# Editing a nanobody against ferredoxin

The target was a ferredoxin, one of a family of iron–sulfur proteins that carry electrons. Its binding site combined an acidic stretch, a largely nonpolar patch and a few residues near the end of the chain.

Target sequence: MTHVITSLCLRDSGCVEVCPVDCIVPGVPQGEHPWYYIDPDTCIDCGACVPACPYNAIFPADDVPAAYTAKGGEYISRVGLTGHYEGTNDHGVQVVLETVKQLEAGEVVDLTPDTEANAAFFQSGPGYKANDTDEAKAARGG

Starting binder, a nanobody (VHH): QVQLVESGGGLVQAGGSLRLSCAASGSISNAKSVGWYRQAPGKQRELVAAILIYDEIYYADSVKGRFTLSRDNAKNTVYLQMNSLKPEDTAVYYCNVKLRRHYWGQGTQVTVSS

Folding the sequences together gives this model.
Amino acid sequence: MTHVITSLCLRDSGCVEVCPVDCIVPGVPQGEHPWYYIDPDTCIDCGACVPACPYNAIFPADDVPAAYTAKGGEYISRVGLTGHYEGTNDHGVQVVLETVKQLEAGEVVDLTPDTEANAAFFQSGPGYKANDTDEAKAARGG
Amino acid sequence: QVQLVESGGGLVQAGGSLRLSCAASGSISNAKSVGWYRQAPGKQRELVAAILIYDEIYYADSVKGRFTLSRDNAKNTVYLQMNSLKPEDTAVYYCNVKLRRHYWGQGTQVTVSS
């Protein structure tokens, strides 16, 4: 079993610090891989990352909502969207995202397609090579 | 910046018990995880047990019900009580504290004979 990060992720990085097996990697380039990704082959399903996420973007793989009902104001971040998000991450660093959409109260989103993006990032995408960025080093404490 | 010193390893018969201790040189109260990994010959290092954020405790399935992880914040010390030991528990056990990075002890050998 594994946990997965969904398109609710806005690159907070708090999940990286709490992962005891270091299986969470920031996506790069942001235009193609806009959130953070969990390697399903390394994940030990411990759940430490879930409460560390201020956007509640992380789920056990069996519990990813097919019908996520927005409370209003949260964002999804997916390739192909055109919007704008600015915020600060767990370390006070500015985050700017442009492949986002802000959700309205009651809007329903199927998050289950996001599950495959976690595995794909490691199987056919940058995988752990994405840890060579300044952002990834900062999330890990240098 | 944090030094970790393990003790309590050794040789024990199957079914026996050992208590591992790990003394930290500084405060571990802000750690994101505190716990123990092990590595048997020819195998990759694996997480055995960890105190995670919000004091949730993780145990590997192979040790649940037999091992108990605890800590003493006043002494900056982490303990692993290992009961009902099996030959498969034979490994070098490493104390680990994760602040933002992992800090590791030197390892202590645990050998369980049948």

No binding was measured here, and every structure and outcome is a prediction. Residues are numbered sequentially along each chain, without an antibody numbering scheme. All edits were made to the binder, each time starting from the working design, meaning the best so far.

## Design 1: L52→A/I53→Y

In the binder's CDR2 loop, L52 lay against target C46 and A48, and I53 against target V18. Relative to the working design, this variant was predicted to bind far worse. No reliable binding pose emerged. Shortening the leucine may have removed nonpolar contact, or tyrosine may have crowded the site.

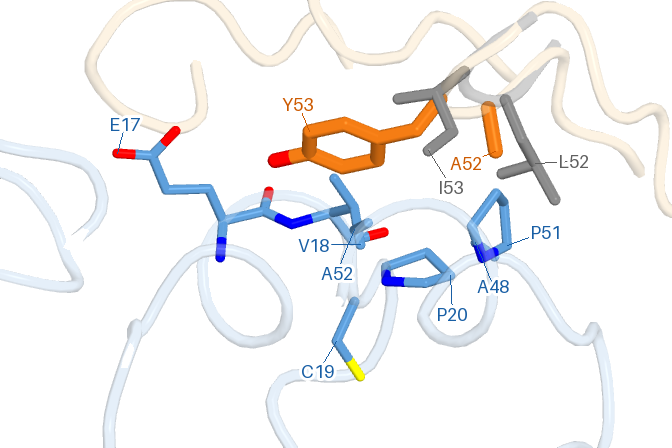
L52→A/I53→Y overlaid on the earlier pose, with old side chains gray, new ones orange and target residues, including V18, P20 and A48, blue. Throughout, dashed lines are the polar contacts of just the one model drawn; only those that persist from model to model count as bonds in the text.

## Design 2: Y58→W/L99→M

Binder Y58, in CDR2, rested on target I44 and C46, while L99, in CDR3, only grazed target E17. In silico, the pair raised affinity, and it entered the working design.

W58 kept the packing and added a hydrogen bond to the backbone of target I44, while M99 remained peripheral. Binder R100 lost its salt bridge to target E17. Tryptophan's broad ring and NH donor plausibly explained the gain, although neither edit was tested alone.

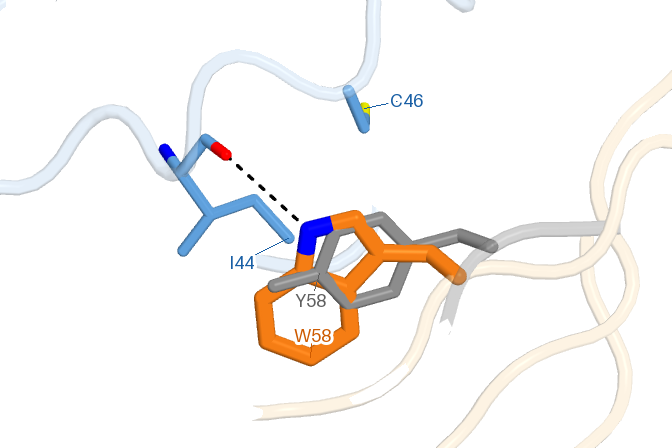
Y58→W beside target I44 and C46.

## Design 3: S33→G

Binder S33, in CDR1, made only glancing contact with target P20. The glycine variant was predicted to bind much more loosely than the working design, and its placement was uncertain. The contacts did not explain so large an effect; glycine may have made the loop too flexible.

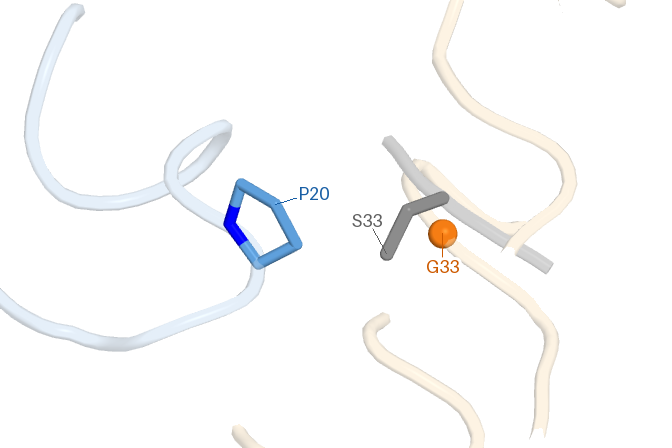
S33→G beside target P20.

## Design 4: K98→R

Binder K98, in CDR3, hydrogen-bonded to the backbone of target V16, E17 and C19 and formed a salt bridge with target D22. Computationally, the arginine variant bound far less favorably than the working design, with no dependable pose. Since the charge was unchanged, shape was the likely cause: a site suited to lysine's compact ammonium group may not admit a wide, flat guanidinium.

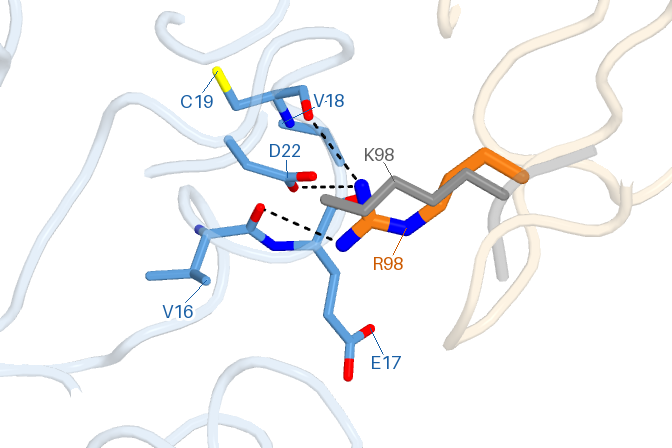
K98→R among target V16, E17, V18, C19 and D22.

## Design 5: I53→K/Y54→H

In CDR2, binder I53 now touched target V18 and A48, and Y54 leaned on target P51. The variant was predicted to bind far less avidly than the working design. It could not be placed with confidence, perhaps because lysine and histidine were poor partners for this nonpolar surface.

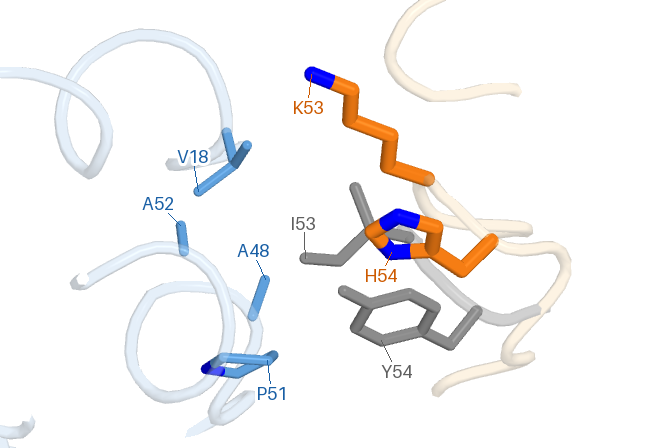
I53→K/Y54→H near target V18, A48, P51 and A52.

## Design 6: Y54→I

Binder Y54, the partner of target P51, was next replaced alone. For this edit the prediction was tighter binding, and it was carried forward.

I54 reached target A48 as well as P51, while binder L52 gave up its contact with A48. A compact, branched hydrocarbon apparently fitted this patch better than an aromatic ring.

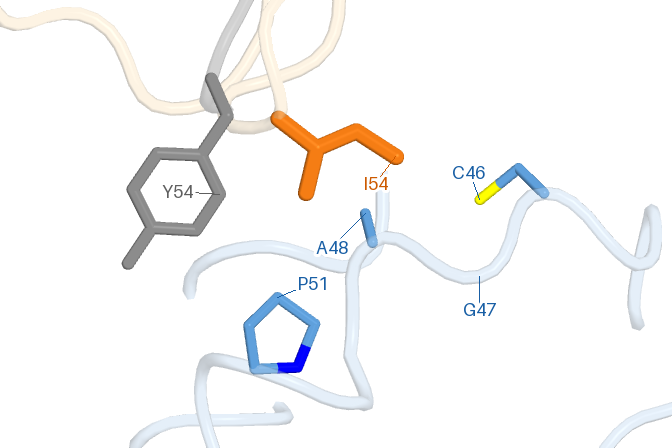
Y54→I near target C46, G47, A48 and P51.

## Design 7: I53→S/M99→F

Binder I53 sat against target V18, and M99 brushed target E17. Relative to the working design, the variant was predicted to bind better, and both edits were kept.

S53 still touched target V18, and F99 scarcely met target E17, so the contacts left the gain unexplained. Either edit might have helped its loop settle into a binding shape.

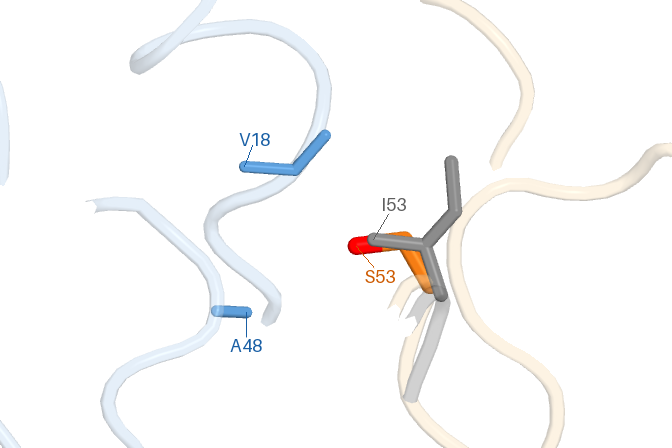
I53→S beside target V18 and A48.

## Design 8: S33→A/L52→N

Binder S33 skimmed target P20, and L52 rested on target C46. In silico, these edits lowered affinity sharply, and they were dropped.

A33 pressed against target P20, while N52 touched target A48 and hydrogen-bonded to the backbone of C46. However, the binder's framework residue L47 lost target P20, and I54 lost target P51. The new contacts may have come at the expense of the surrounding nonpolar fit.

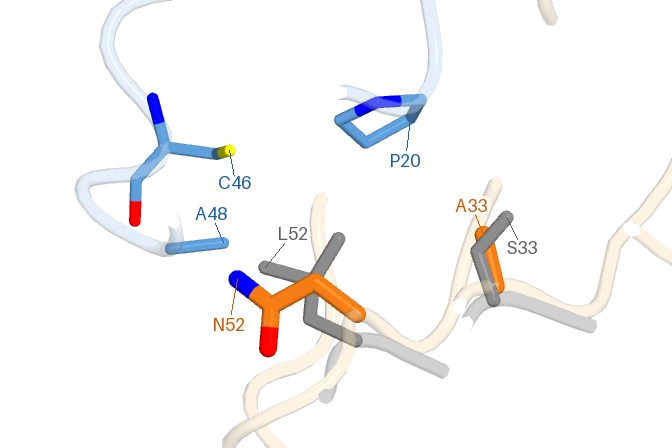
S33→A/L52→N near target P20, C46 and A48.

## Design 9: K32→S/R100→Y

Binder K32, in CDR1, lay along target E17 and V18 and formed a salt bridge with E17. Binder R100, in CDR3, touched target E17, H91 and G141 and hydrogen-bonded to the backbone of A138. Computationally, the variant bound less favorably than the working design.

Both new residues hydrogen-bonded to target E17, as did binder K98, and Y100 also touched target R140 and G141. The salt bridge disappeared, along with a backbone hydrogen bond between binder R101 and target R140. Neutral side chains probably complemented this acidic region less well than positive ones.

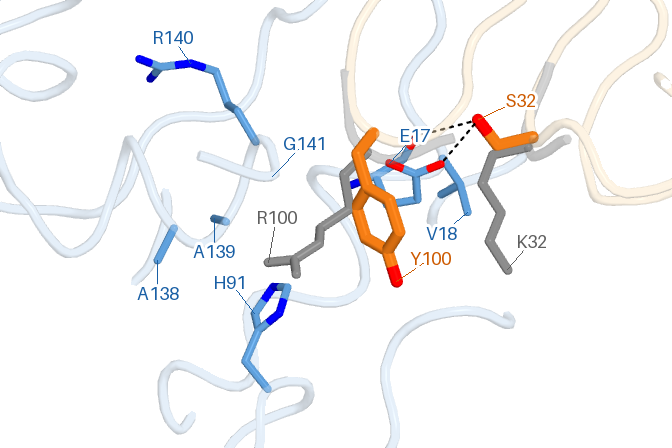
K32→S/R100→Y near target E17, V18, H91 and A138 through G141.

## Design 10: S33→E/W58→L

Binder S33 lay at the edge of target P20, while W58 covered target I44 and C46. The variant was predicted to bind far more loosely than the working design, and no convincing complex formed. Leucine could not supply tryptophan's side-chain hydrogen bond, and glutamate may have been unwelcome near the target's acidic stretch.

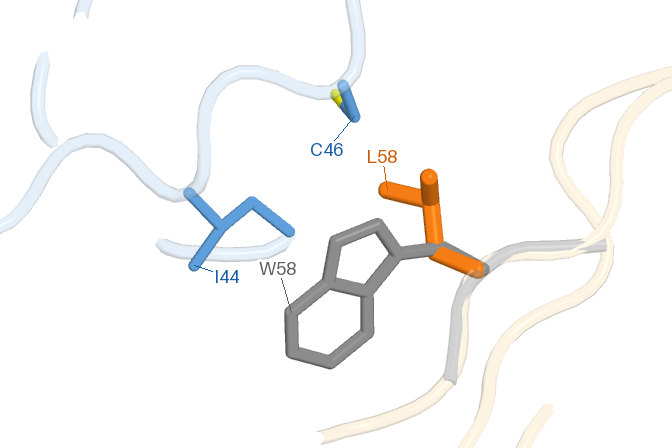
W58→L overlaid on the earlier pose, beside target I44 and C46.

## Design 11: I54→L/R101→Y

Binder I54 contacted target A48 and P51, and R101, in CDR3, paired its backbone with that of target R140. The variant was expected to bind much less avidly than the working design.

L54 retained only target P51, and Y101 made no lasting contact. Binder K32 lost its salt bridge, and R100 slipped off target E17 and H91. Either a poorer fit at position 54 or a shifted CDR3 could have been responsible.

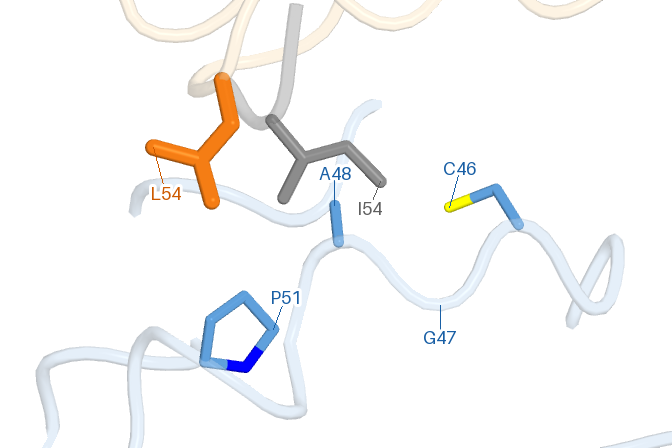
I54→L near target C46, G47, A48 and P51.

## Design 12: L52→N/I54→L

Binder L52 and I54 together covered target C46, A48 and P51. For this pair the prediction was far weaker binding, without a trustworthy pose. Both edits had appeared in earlier unfavorable designs, but never alone. Together they may have disrupted the nonpolar face of CDR2.

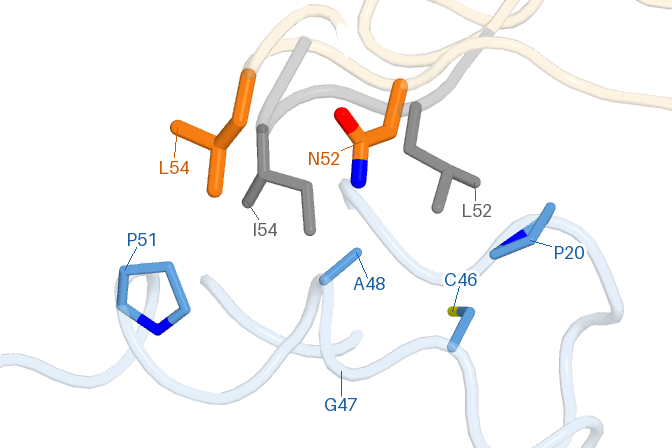
L52→N/I54→L overlaid on the earlier pose, near target P20, C46, A48 and P51.

## Design 13: F99→N/H102→Y

In CDR3, binder F99 hardly reached target E17, and H102 hydrogen-bonded to target D22. Relative to the working design, this variant was expected to bind far worse.

N99 stayed peripheral, while Y102 kept the hydrogen bond and lay against target D22 and R140. Binder L52 gained contact with target P20. Binder R100 replaced K32 as the salt-bridge partner of target E17, and binder R101 lost its backbone bond. These shifts suggested a loop rearrangement that cost more than the added contacts returned.

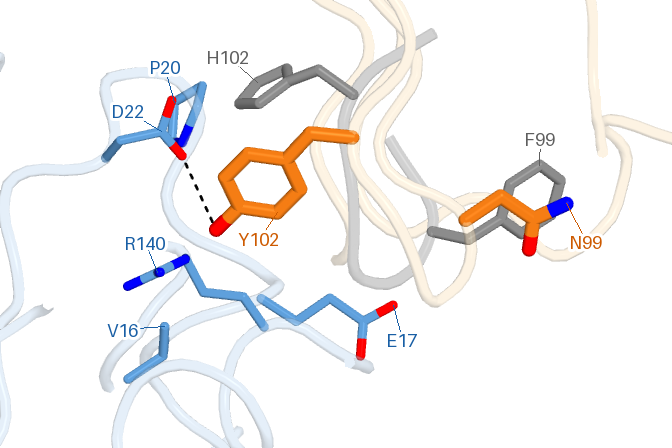
F99→N/H102→Y near target E17, P20, D22 and R140.

## Design 14: I54→N/R101→D

Binder I54 rested on target A48 and P51, and R101 held the backbone of target R140. In silico, the edits lowered affinity, and the working design stood.

Neither new residue kept a stable contact. Binder L52 regained target A48 and K98 regained the backbone of target E17, but binder K32 and R100 suffered the same losses as in design 11. Asparagine probably suited the nonpolar patch poorly, and aspartate may have unsettled CDR3.

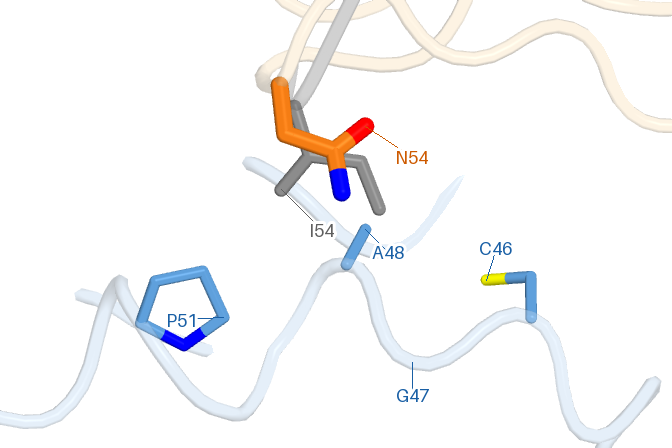
I54→N near target C46, G47, A48 and P51.

## Design 15: I54→W/W58→Y

These edits enlarged binder I54, beside target A48 and P51, and restored the original tyrosine over target I44 and C46. Computationally, the variant bound far less favorably than the working design, and its pose was unresolved. Tryptophan may have been too bulky at position 54, while the reversion probably forfeited the hydrogen bond to target I44.

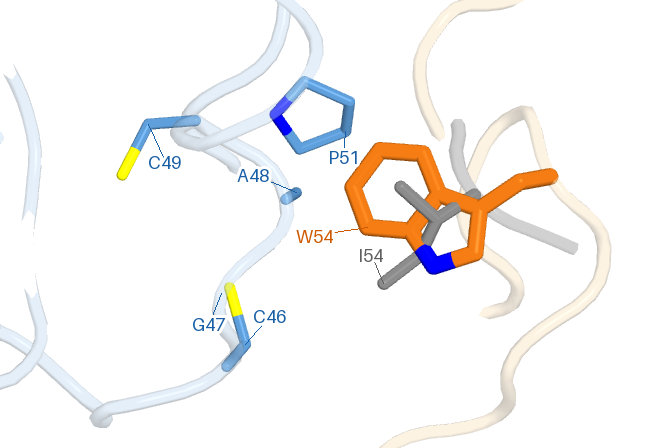
I54→W overlaid on the earlier pose, near target C46, A48, C49 and P51.

## The final design

Design 7 was the best overall, differing from the start by I53→S/Y54→I/Y58→W/L99→F. It was predicted to bind far better than the starting nanobody, and its interface was modelled with confidence.

Final sequence: QVQLVESGGGLVQAGGSLRLSCAASGSISNAKSVGWYRQAPGKQRELVAAILSIDEIWYADSVKGRFTLSRDNAKNTVYLQMNSLKPEDTAVYYCNVKFRRHYWGQGTQVTVSS

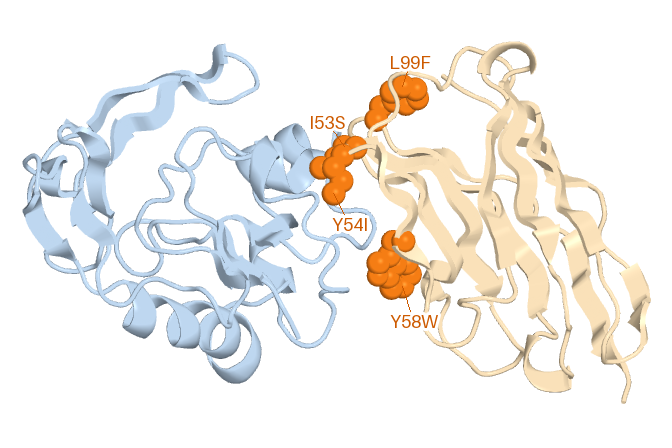
The final complex, with the target pale blue, the binder pale orange and the side chains that differ from the start as orange spheres.

## What this target wants from a binder

At the acidic stretch, the predictions favored positive side chains, most clearly binder K98, which engaged target D22 and the backbone of V16 and C19. Binder K32 and R100 met target E17, H102 bonded to target D22, and R101 paired with the backbone of target R140. The binder's framework residues Y37 and L47 contacted target P20 but were never varied.

At the nonpolar patch, the predictions favored leucine at binder position 52 against target C46, isoleucine at 54 against target A48 and P51, and tryptophan at 58 over target I44 and C46. Of these, only the isoleucine's benefit was isolated. Serine at 53 and phenylalanine at 99 were favored as a pair.

The clearest edits to avoid were K98→R and S33→G. Paired edits also argued, less directly, against polar residues at binder positions 52 and 54, long or bulky ones at 53, and removing the positive charges at 32, 100 and 101.